# Fitting a minibinder to holo-[acyl-carrier-protein] synthase

How do we cover a greasy surface when charged groups lie all around it? This site on holo-[acyl-carrier-protein] synthase, from a Gammaproteobacteria bacterium, sets phenylalanines and isoleucines among acids and bases. A binder must displace water without leaving those charges unpartnered.

Here is the target: MIIGTGIDIVEIDRFKKIKDLKGIAKKILHTNELEEFNKKVKDQTIFLAKKFAFKEAFVKALGTGFREPYYLDRIEIIKDKLGKPSIIAHEEAKKEFEDLGITKAHVSLSDTENYVVAFVVLET

We start from this 88-residue minibinder: NDDLSPDDTPSEMAEKLYRKMARRARGEGDEDMKFILYLIAQILAREAEGKDPRAFFESITAESLEELGFDEETAEKAARLLRAALEN

Modelled complex:
């Protein structure tokens, strides 16, 4: 049963306007994602834009807005064993995720030079 | 109704403030600020966790926002919009 869907569109240039991208990244990335971000030489802006788009689409699919426990740094975007993006909820977010009975999170990303589009479907 | 309440959690107050600020920015013809204001609200909601939300948001200044990584012009505009949003 589908319990929610979310889509988010991010214009990459909006992240280019941020003076201290690393400072913002520390606030919105999970620690594992921040480690990966810090290793990038030239792709930090698109990396952050992709992570933000996924996390926003996920939150929209839940219908929770800013509500705890789904702060952006508590949600990690990873690749599964097939190389597809997937979502891990951490700490308090993990418990709520389990309490909602979510068994599958379907995630899709598309990007161009200028935009990232993320789509999330949550199933029980 | 986006009126602030003493019972608001950090995230509830942040969401109301975001909507009030975004509405004002749109009314001023600056729809590009919407993304920045949303990002600021998300970050500040997280930082307000465990604190009195009203007092926390009242403590935010342009300098605070510059320290987060926003340029001076952006930080000053966002701080002005936040002040206005806090006044209901």
């Amino acid at each position: 049963m589908i319990i929610g869907t979310g889509i988010d569109i991010v214009e990459i240039d909006r992240f280019k306007k941020i003076k201290d991208l690393k400072g913002i990244a520390k606030k919105i990335l999970h620690t594992n994602e921040l480690e990966e971000f810090n290793k990038k030489v030239k792709d930090q802006t698109i990396f952050l834009a992709k992570k933000f788009a996924f996390k926003e689409a996920f939150v929209k699919a839940l219908g929770t807005g800013f509500r705890e426990p789904y702060y952006l740094d508590r949600i990690e975007i990873i690749k599964d064993k097939l190389g597809k993006p997937s979502i891990i909820a951490h700490e308090e977010a993990k418990k709520e995720f389990e309490d909602l009975g979510i068994t599958k999170a379907h995630v899709s990303l598309s990007d161009t030079e200028n935009y990232v589009v993320a789509f999330v479907v949550l199933e029980t | 109704n986006d009126d602030l309440s003493p019972d608001d959690t950090p995230s509830e107050m942040a969401e109301k403030l975001y909507r009030k600020m975004a509405r004002r920015a749109r009314g001023e013809g600056d729809e590009d600020m919407k993304f920045i204001l949303y990002l600021i609200a998300q970050i500040l909601a997280r930082e307000a966790e465990g604190k009195d939300p009203r007092a926390f948001f009242e403590s935010i200044t342009a300098e605070s926002l510059e320290e987060l990584g926003f340029d001076e012009e952006t930080a000053e505009k966002a701080a002005r919009l936040l002040r206005a949003a806090l006044e209901n």

The binder's second helix supplies much of the interface, flanked by its first helix and the end of its fourth. All structures and outcomes here come from computation, not experiment.

## The second helix and its neighbours

Trial 1 changes the binder's phenylalanine 35, which rests against target Arg14, Phe15 and Phe52, to histidine. What this does to predicted binding is improve it. His35 hydrogen-bonds to the backbone of target Ile9, and the salt bridge to target Arg14 passes from binder Asp32 to Asp30. The new hydrogen bond may explain the gain, and we carry the edit forward.

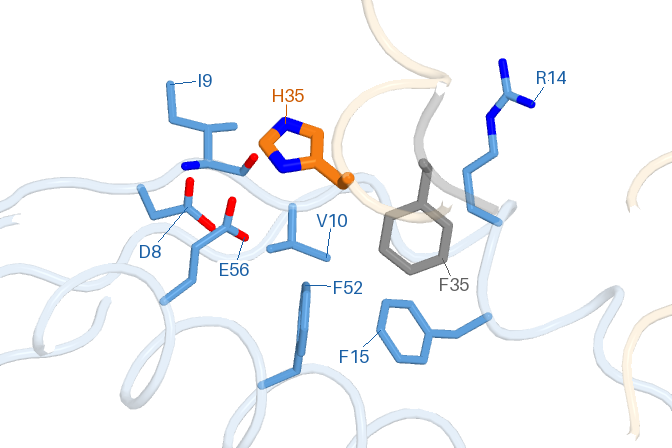
Phenylalanine 35 to histidine near target Ile9, Arg14 and Phe15, with the old side chain gray, the new one orange and target residues blue. In every panel, a dashed line is a polar contact in that particular model; the discussion ignores those that don't recur across predictions.

Trial 2 changes aspartate 30 to serine and leucine 68 to methionine. The aspartate pairs with target Arg14, and the leucine touches target Lys27. The modelled interaction suffers. Ser30 has no lasting contact, and Met68 only grazes target Gly23 and Ile24. Either loss could be responsible, although binder Asp32 recovers its salt bridge.

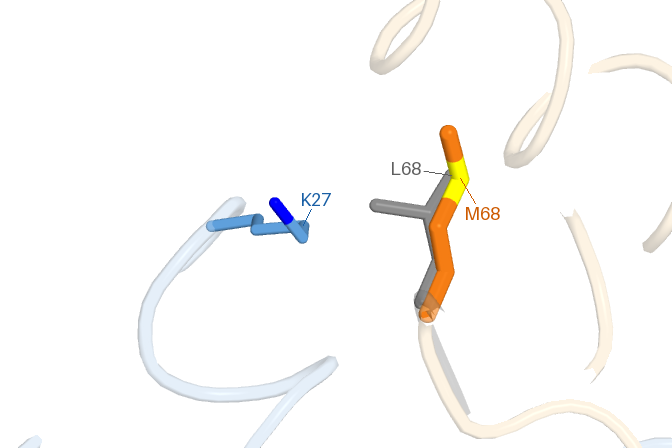
Leucine 68 to methionine beside target Lys27.

Trial 3 changes glutamine 42, lying against target Phe66 and Leu72, to lysine, and glutamate 47, paired with target Lys27, to aspartate. Predicted affinity increases over the best design so far. Lys42 forms a salt bridge with target Glu56 and a hydrogen bond to the backbone of target Gly65, while Asp47 preserves the existing pairing. The added charge pair is a plausible cause, but the edits are not separated. We keep both.

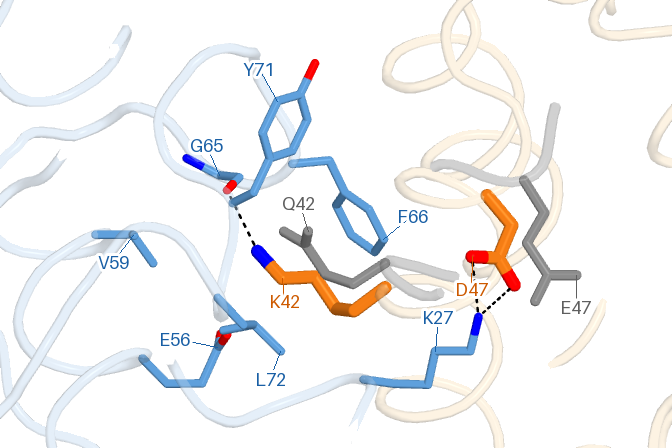
Glutamine 42 to lysine and glutamate 47 to aspartate, with target Lys27, Glu56, Gly65 and Phe66.

Trial 4 changes leucine 65, in the fourth helix and without a regular target partner, to phenylalanine. Versus the best design so far, it is predicted to bind about equally well. The ring finds no partner either, which probably explains why. We retain leucine.

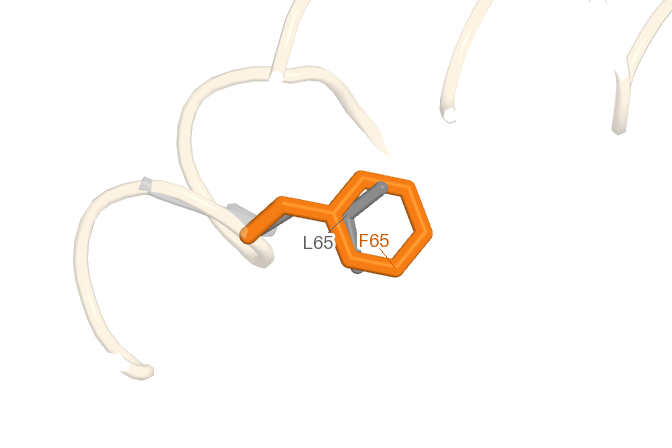
Leucine 65 to phenylalanine, with no target residue near enough to draw.

Trial 5 changes histidine 35 to arginine and glycine 69 to tyrosine. The histidine now hydrogen-bonds to target Arg14, while the glycine, in a loop, bonds backbone to backbone with target Lys19 and Asp20. The computed effect on binding is a large reduction. The variant cannot be placed reliably, so we can only suspect repulsion between arginines or crowding at the loop.

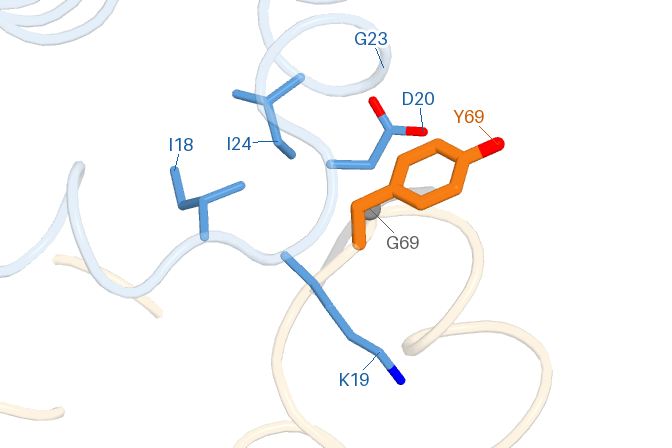
Glycine 69 to tyrosine near target Lys19 and Asp20.

Trial 6 changes alanine 41 to lysine and arginine 46 to glutamine. The alanine touches target Phe66; the arginine meets target Tyr71 and pairs with target Asp73. The predicted interaction suffers badly. Lys41 makes no stable contact, and Gln46 trades the salt bridge for hydrogen bonds to the target backbone at Lys27 and Leu72. Losing the small nonpolar contact, the charge pair or both may be the cause.

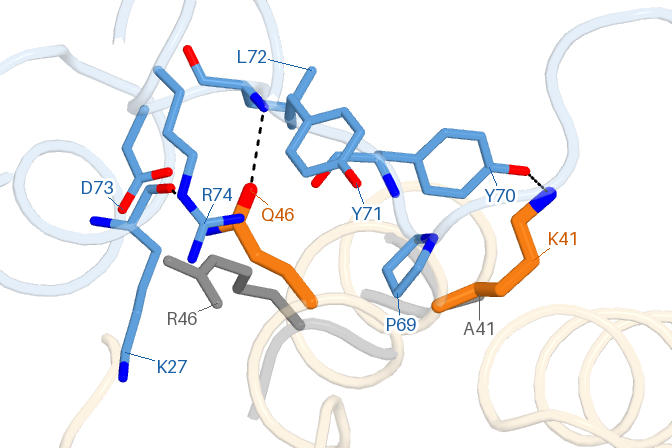
Arginine 46 to glutamine and alanine 41 to lysine, with target Lys27, Leu72 and Asp73.

## Around the target's Arg14, Ile24 and Lys27

Trial 7 changes lysine 20 to arginine and histidine 35 to phenylalanine. The lysine, in the first helix, has no consistent target contact; the histidine sits against target Arg14. Computed affinity increases, and both edits go forward. Arg20 also stays clear of the target, while Phe35 contacts target Arg14 and Phe15. Binder Asp32 gains salt bridges to target Arg14 and Lys17, and binder Ile36 reaches target Ile18.

Notice that this reverses our first edit. The preferred ring may depend on the surrounding sequence, which now includes Lys42 and Asp47, or Arg20 may help indirectly.

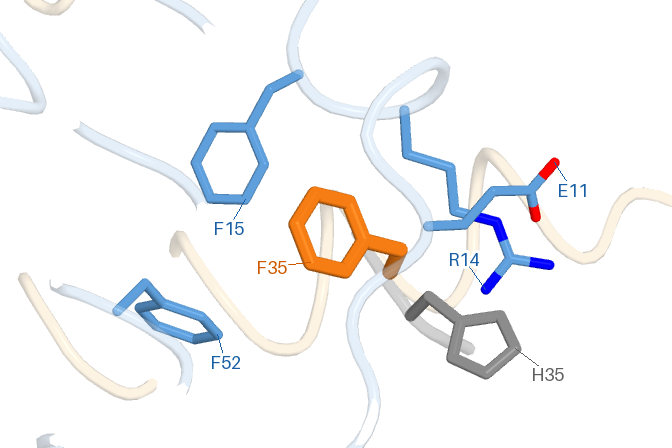
Histidine 35 to phenylalanine among target Arg14, Phe15 and Phe52.

Trial 8 changes glutamate 31, which skims target Arg14, to aspartate, and isoleucine 43, which lies against target Ile24 and Lys27, to glutamate. Versus the best design so far, this is predicted to bind far worse. Asp31 falls out of contact. Glu43 gains a salt bridge to target Lys27 but leaves target Ile24, and binder Lys42 loses its bridge to target Glu56. A new charge pair apparently need not repay what it disrupts.

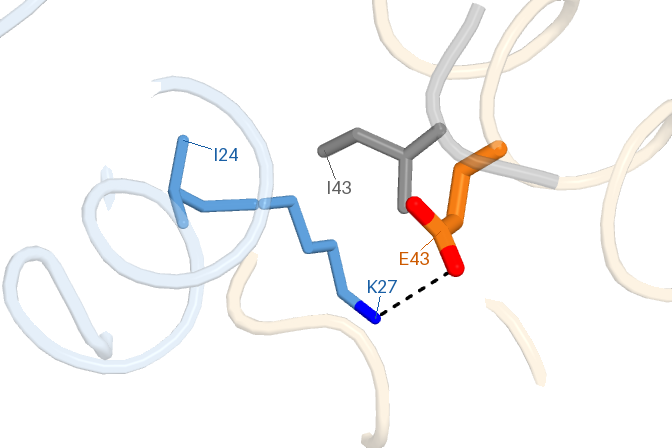
Isoleucine 43 to glutamate beside target Ile24 and Lys27.

Trial 9 changes that same glutamate 31 to alanine, and leucine 68, now nestled against target Gly23, Ile24 and Lys27, to tyrosine. What the pair does to modelled binding is reduce it. Ala31 has no partner. Tyr68 keeps a backbone hydrogen bond to target Ile24, but its packing is limited to target Lys27. Perhaps the ring fits this helical surface less closely than leucine.

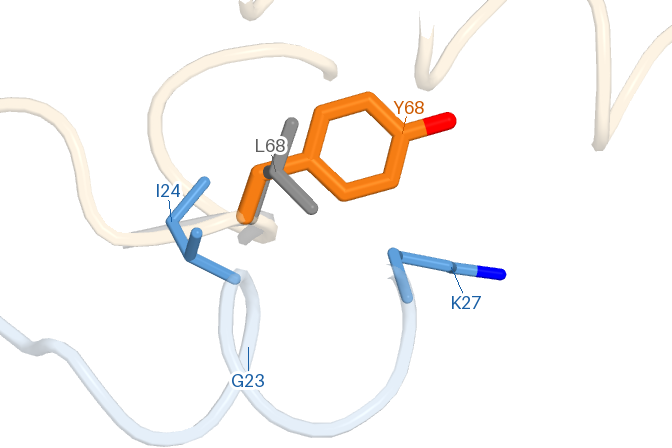
Leucine 68 to tyrosine beside target Gly23, Ile24 and Lys27.

## The target's phenylalanines and their borders

Trial 10 changes isoleucine 36 to glycine and alanine 41 to serine. The originals touch target Ile18 and Phe66, respectively. The interaction is predicted to suffer. Ser41 still meets the ring, but Gly36 loses its contact. Glycine removes nonpolar surface and tends to loosen helices, so it is a reasonable suspect, though serine's polarity may also count.

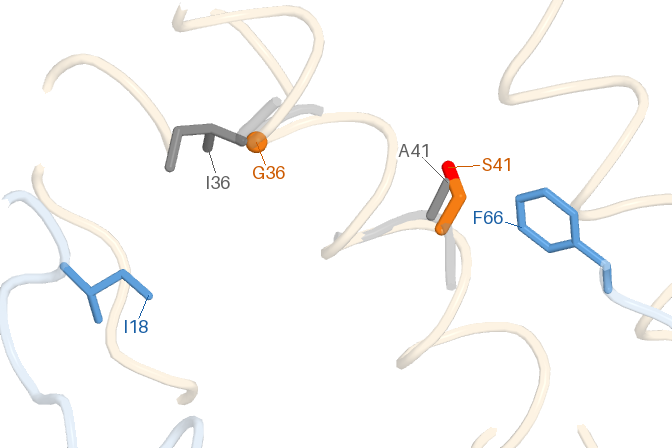
Alanine 41 to serine and isoleucine 36 to glycine, with target Phe66 and Ile18.

Trial 11 changes alanine 41, against target Phe66, to glutamate, and leucine 68, against target Gly23, Ile24 and Lys27, to tryptophan. Expected affinity decreases. Target Phe66 loses touch with binder position 41 and also with binder Glu15, Tyr18 and Tyr38. Trp68 gives up the same packing that tyrosine does. A charge may unsettle the cluster around the phenylalanine, but either edit could contribute.

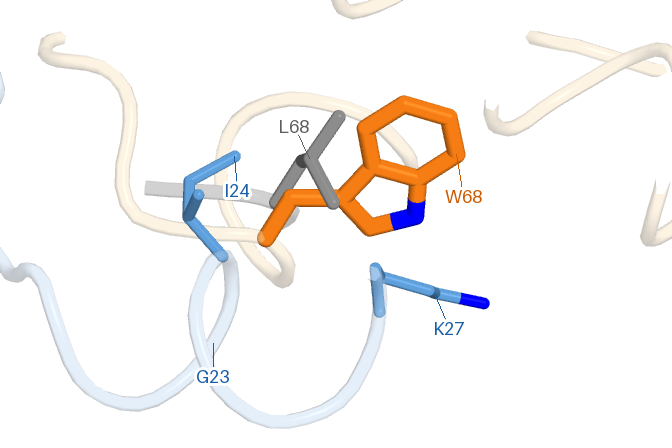
Leucine 68 to tryptophan beside target Gly23, Ile24 and Lys27.

Trial 12 makes a single edit, phenylalanine 35 to leucine, where the ring contacts target Arg14 and Phe15. Versus the best design so far, it is predicted to bind much worse. Yet leucine keeps both partners and adds target Phe52, so its contacts don't explain the result. One possibility, consistent with histidine's showing, is that a flat aromatic ring suits this spot.

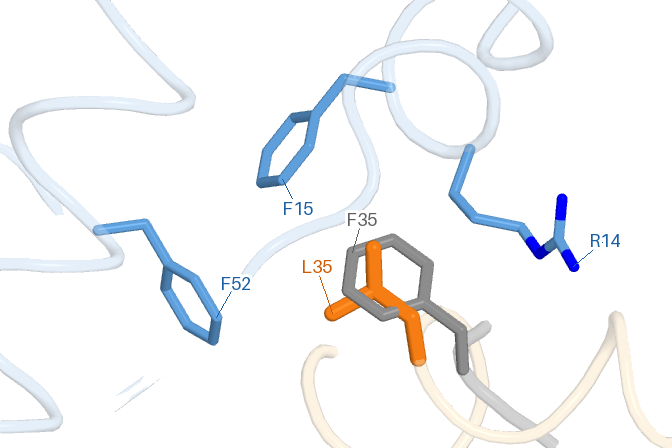
Phenylalanine 35 to leucine among target Arg14, Phe15 and Phe52.

Trial 13 changes arginine 46 to isoleucine and the binder's phenylalanine 70 to tryptophan. The arginine now touches target Tyr70 while pairing with target Asp73; the phenylalanine reaches from a loop to target Ile18 and Ile24. The effect on predicted binding is a steep reduction. No trustworthy arrangement of the complex emerges. Isoleucine cannot form a salt bridge and tryptophan may be too bulky, but both explanations are conjecture.

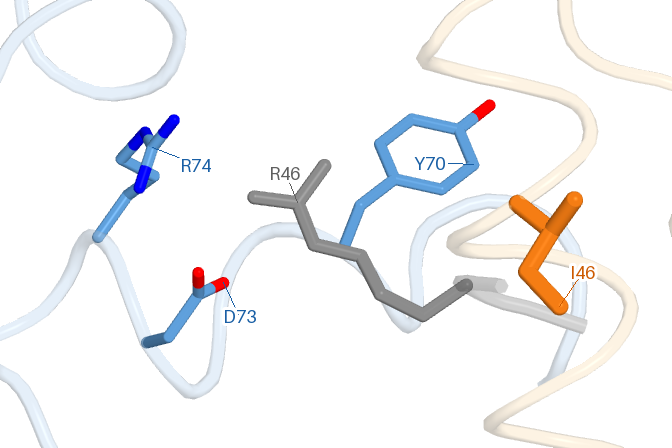
Arginine 46 to isoleucine, laid onto the earlier design's pose, near target Tyr70, Asp73 and Arg74.

Trial 14 changes aspartate 32, paired with target Arg14 and Lys17, to asparagine, and leucine 39, touching target Ile24 and Phe52, to phenylalanine. The computed interaction suffers greatly. Neutral Asn32 only brushes its former partners, while Phe39 keeps its neighbours and adds target Ile28. The lost salt bridges are a likely cost, and the larger ring may also crowd the interface.

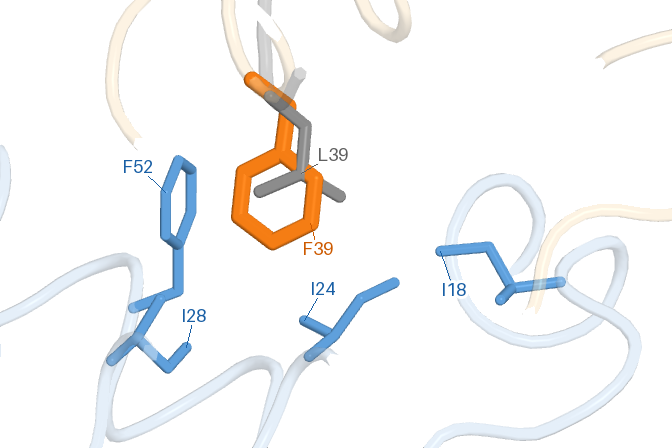
Leucine 39 to phenylalanine among target Ile24, Ile28 and Phe52.

Trial 15 changes phenylalanine 35, against target Arg14 and Phe15, to serine, and glutamate 49, a loop residue against target Tyr70, to aspartate. Predicted affinity decreases sharply. Ser35 hardly reaches target Arg14, and Asp49 leaves the tyrosine and sits near the negative charge of target Glu68. Lost packing and repulsion may both be at work.

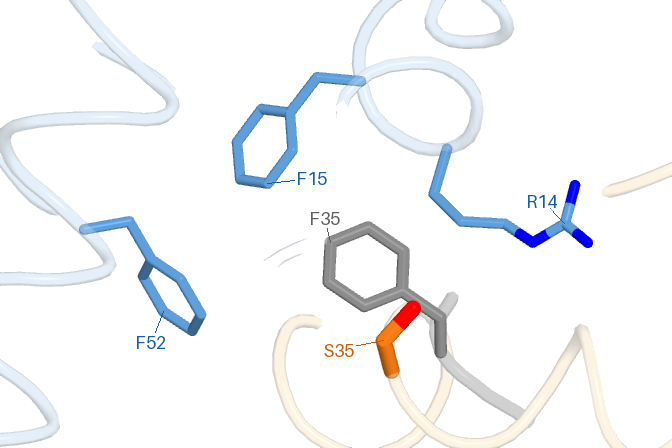
Phenylalanine 35 to serine near target Arg14, Phe15 and Phe52.

Trial 16 changes the first helix's glutamate 15, which leans on target Phe66, to leucine. Versus the best design so far, it is expected to bind about as well. Leucine touches the same ring, while binder Tyr18 loses that contact, so any gain may be offset. We retain glutamate.

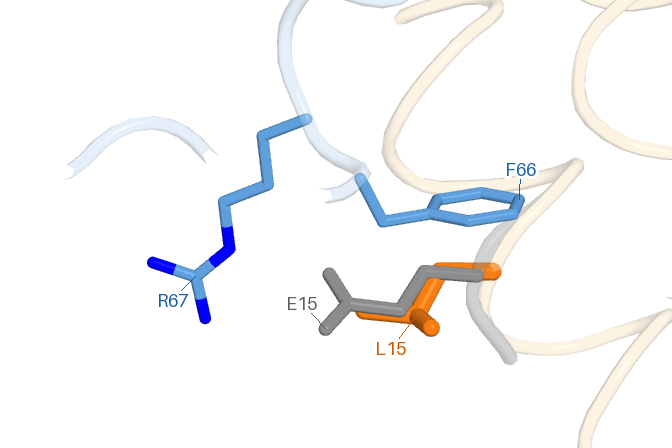
Glutamate 15 to leucine beside target Phe66 and Arg67.

Trial 17 changes tyrosine 38 to isoleucine and glycine 69 to serine. The tyrosine spans target Phe52 and Phe66 and hydrogen-bonds to target Glu56; the glycine bonds to the backbone of target Asp20. What these edits do to modelled binding is reduce it severely. Ile38 makes only glancing contacts, whereas Ser69 adds hydrogen bonds to the target backbone. Losing the tyrosine's ring and hydroxyl seems the likelier cause, though the edits are not tested apart.

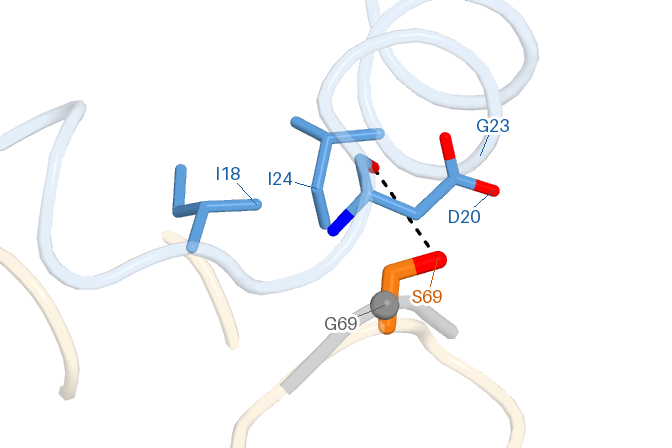
Glycine 69 to serine near target Asp20 and Ile24.

## The whole interface

The best design overall comes from trial 7 and is predicted to bind far better than the start. It carries lysine 20 to arginine, glutamine 42 to lysine and glutamate 47 to aspartate, with phenylalanine restored at position 35.

Its sequence is: NDDLSPDDTPSEMAEKLYRRMARRARGEGDEDMKFILYLIAKILARDAEGKDPRAFFESITAESLEELGFDEETAEKAARLLRAALEN

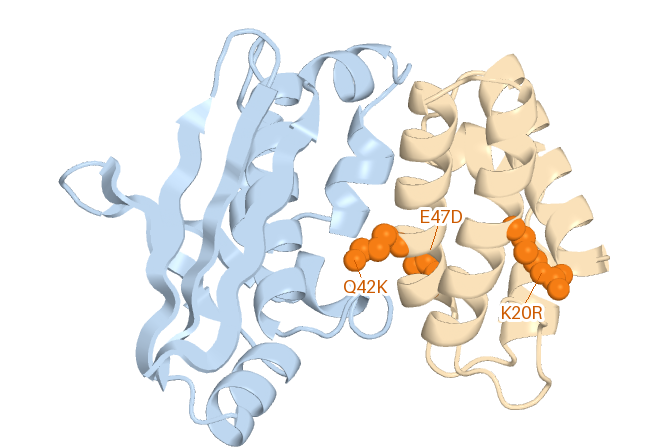
The final complex, with the target pale blue, the binder pale orange and side chains that differ from the start as orange spheres.

So what does this target want? The predictions favor a largely nonpolar centre on the binder's second helix: an aromatic ring at 35, a tyrosine at 38 that reaches target Glu56, aliphatic side chains at 36, 39 and 43, and a small alanine at 41 against target Phe66. Binder Leu68, Gly69 and Phe70 extend that surface around target Ile24.

They also favor matched charges: binder Asp32 with target Arg14 and Lys17, binder Lys42 with target Glu56, binder Arg46 with target Asp73, and binder Asp47 with target Lys27. Most of these preferences are inferred from paired edits, with the most direct evidence at position 35. The edits tried at binder positions 15 and 65 make little predicted difference.

On the binder, the predictions argue against removing the rings at 35 and 38, placing charges at 41 or 43, neutralizing 32 or 46, and putting bulky aromatics at 68.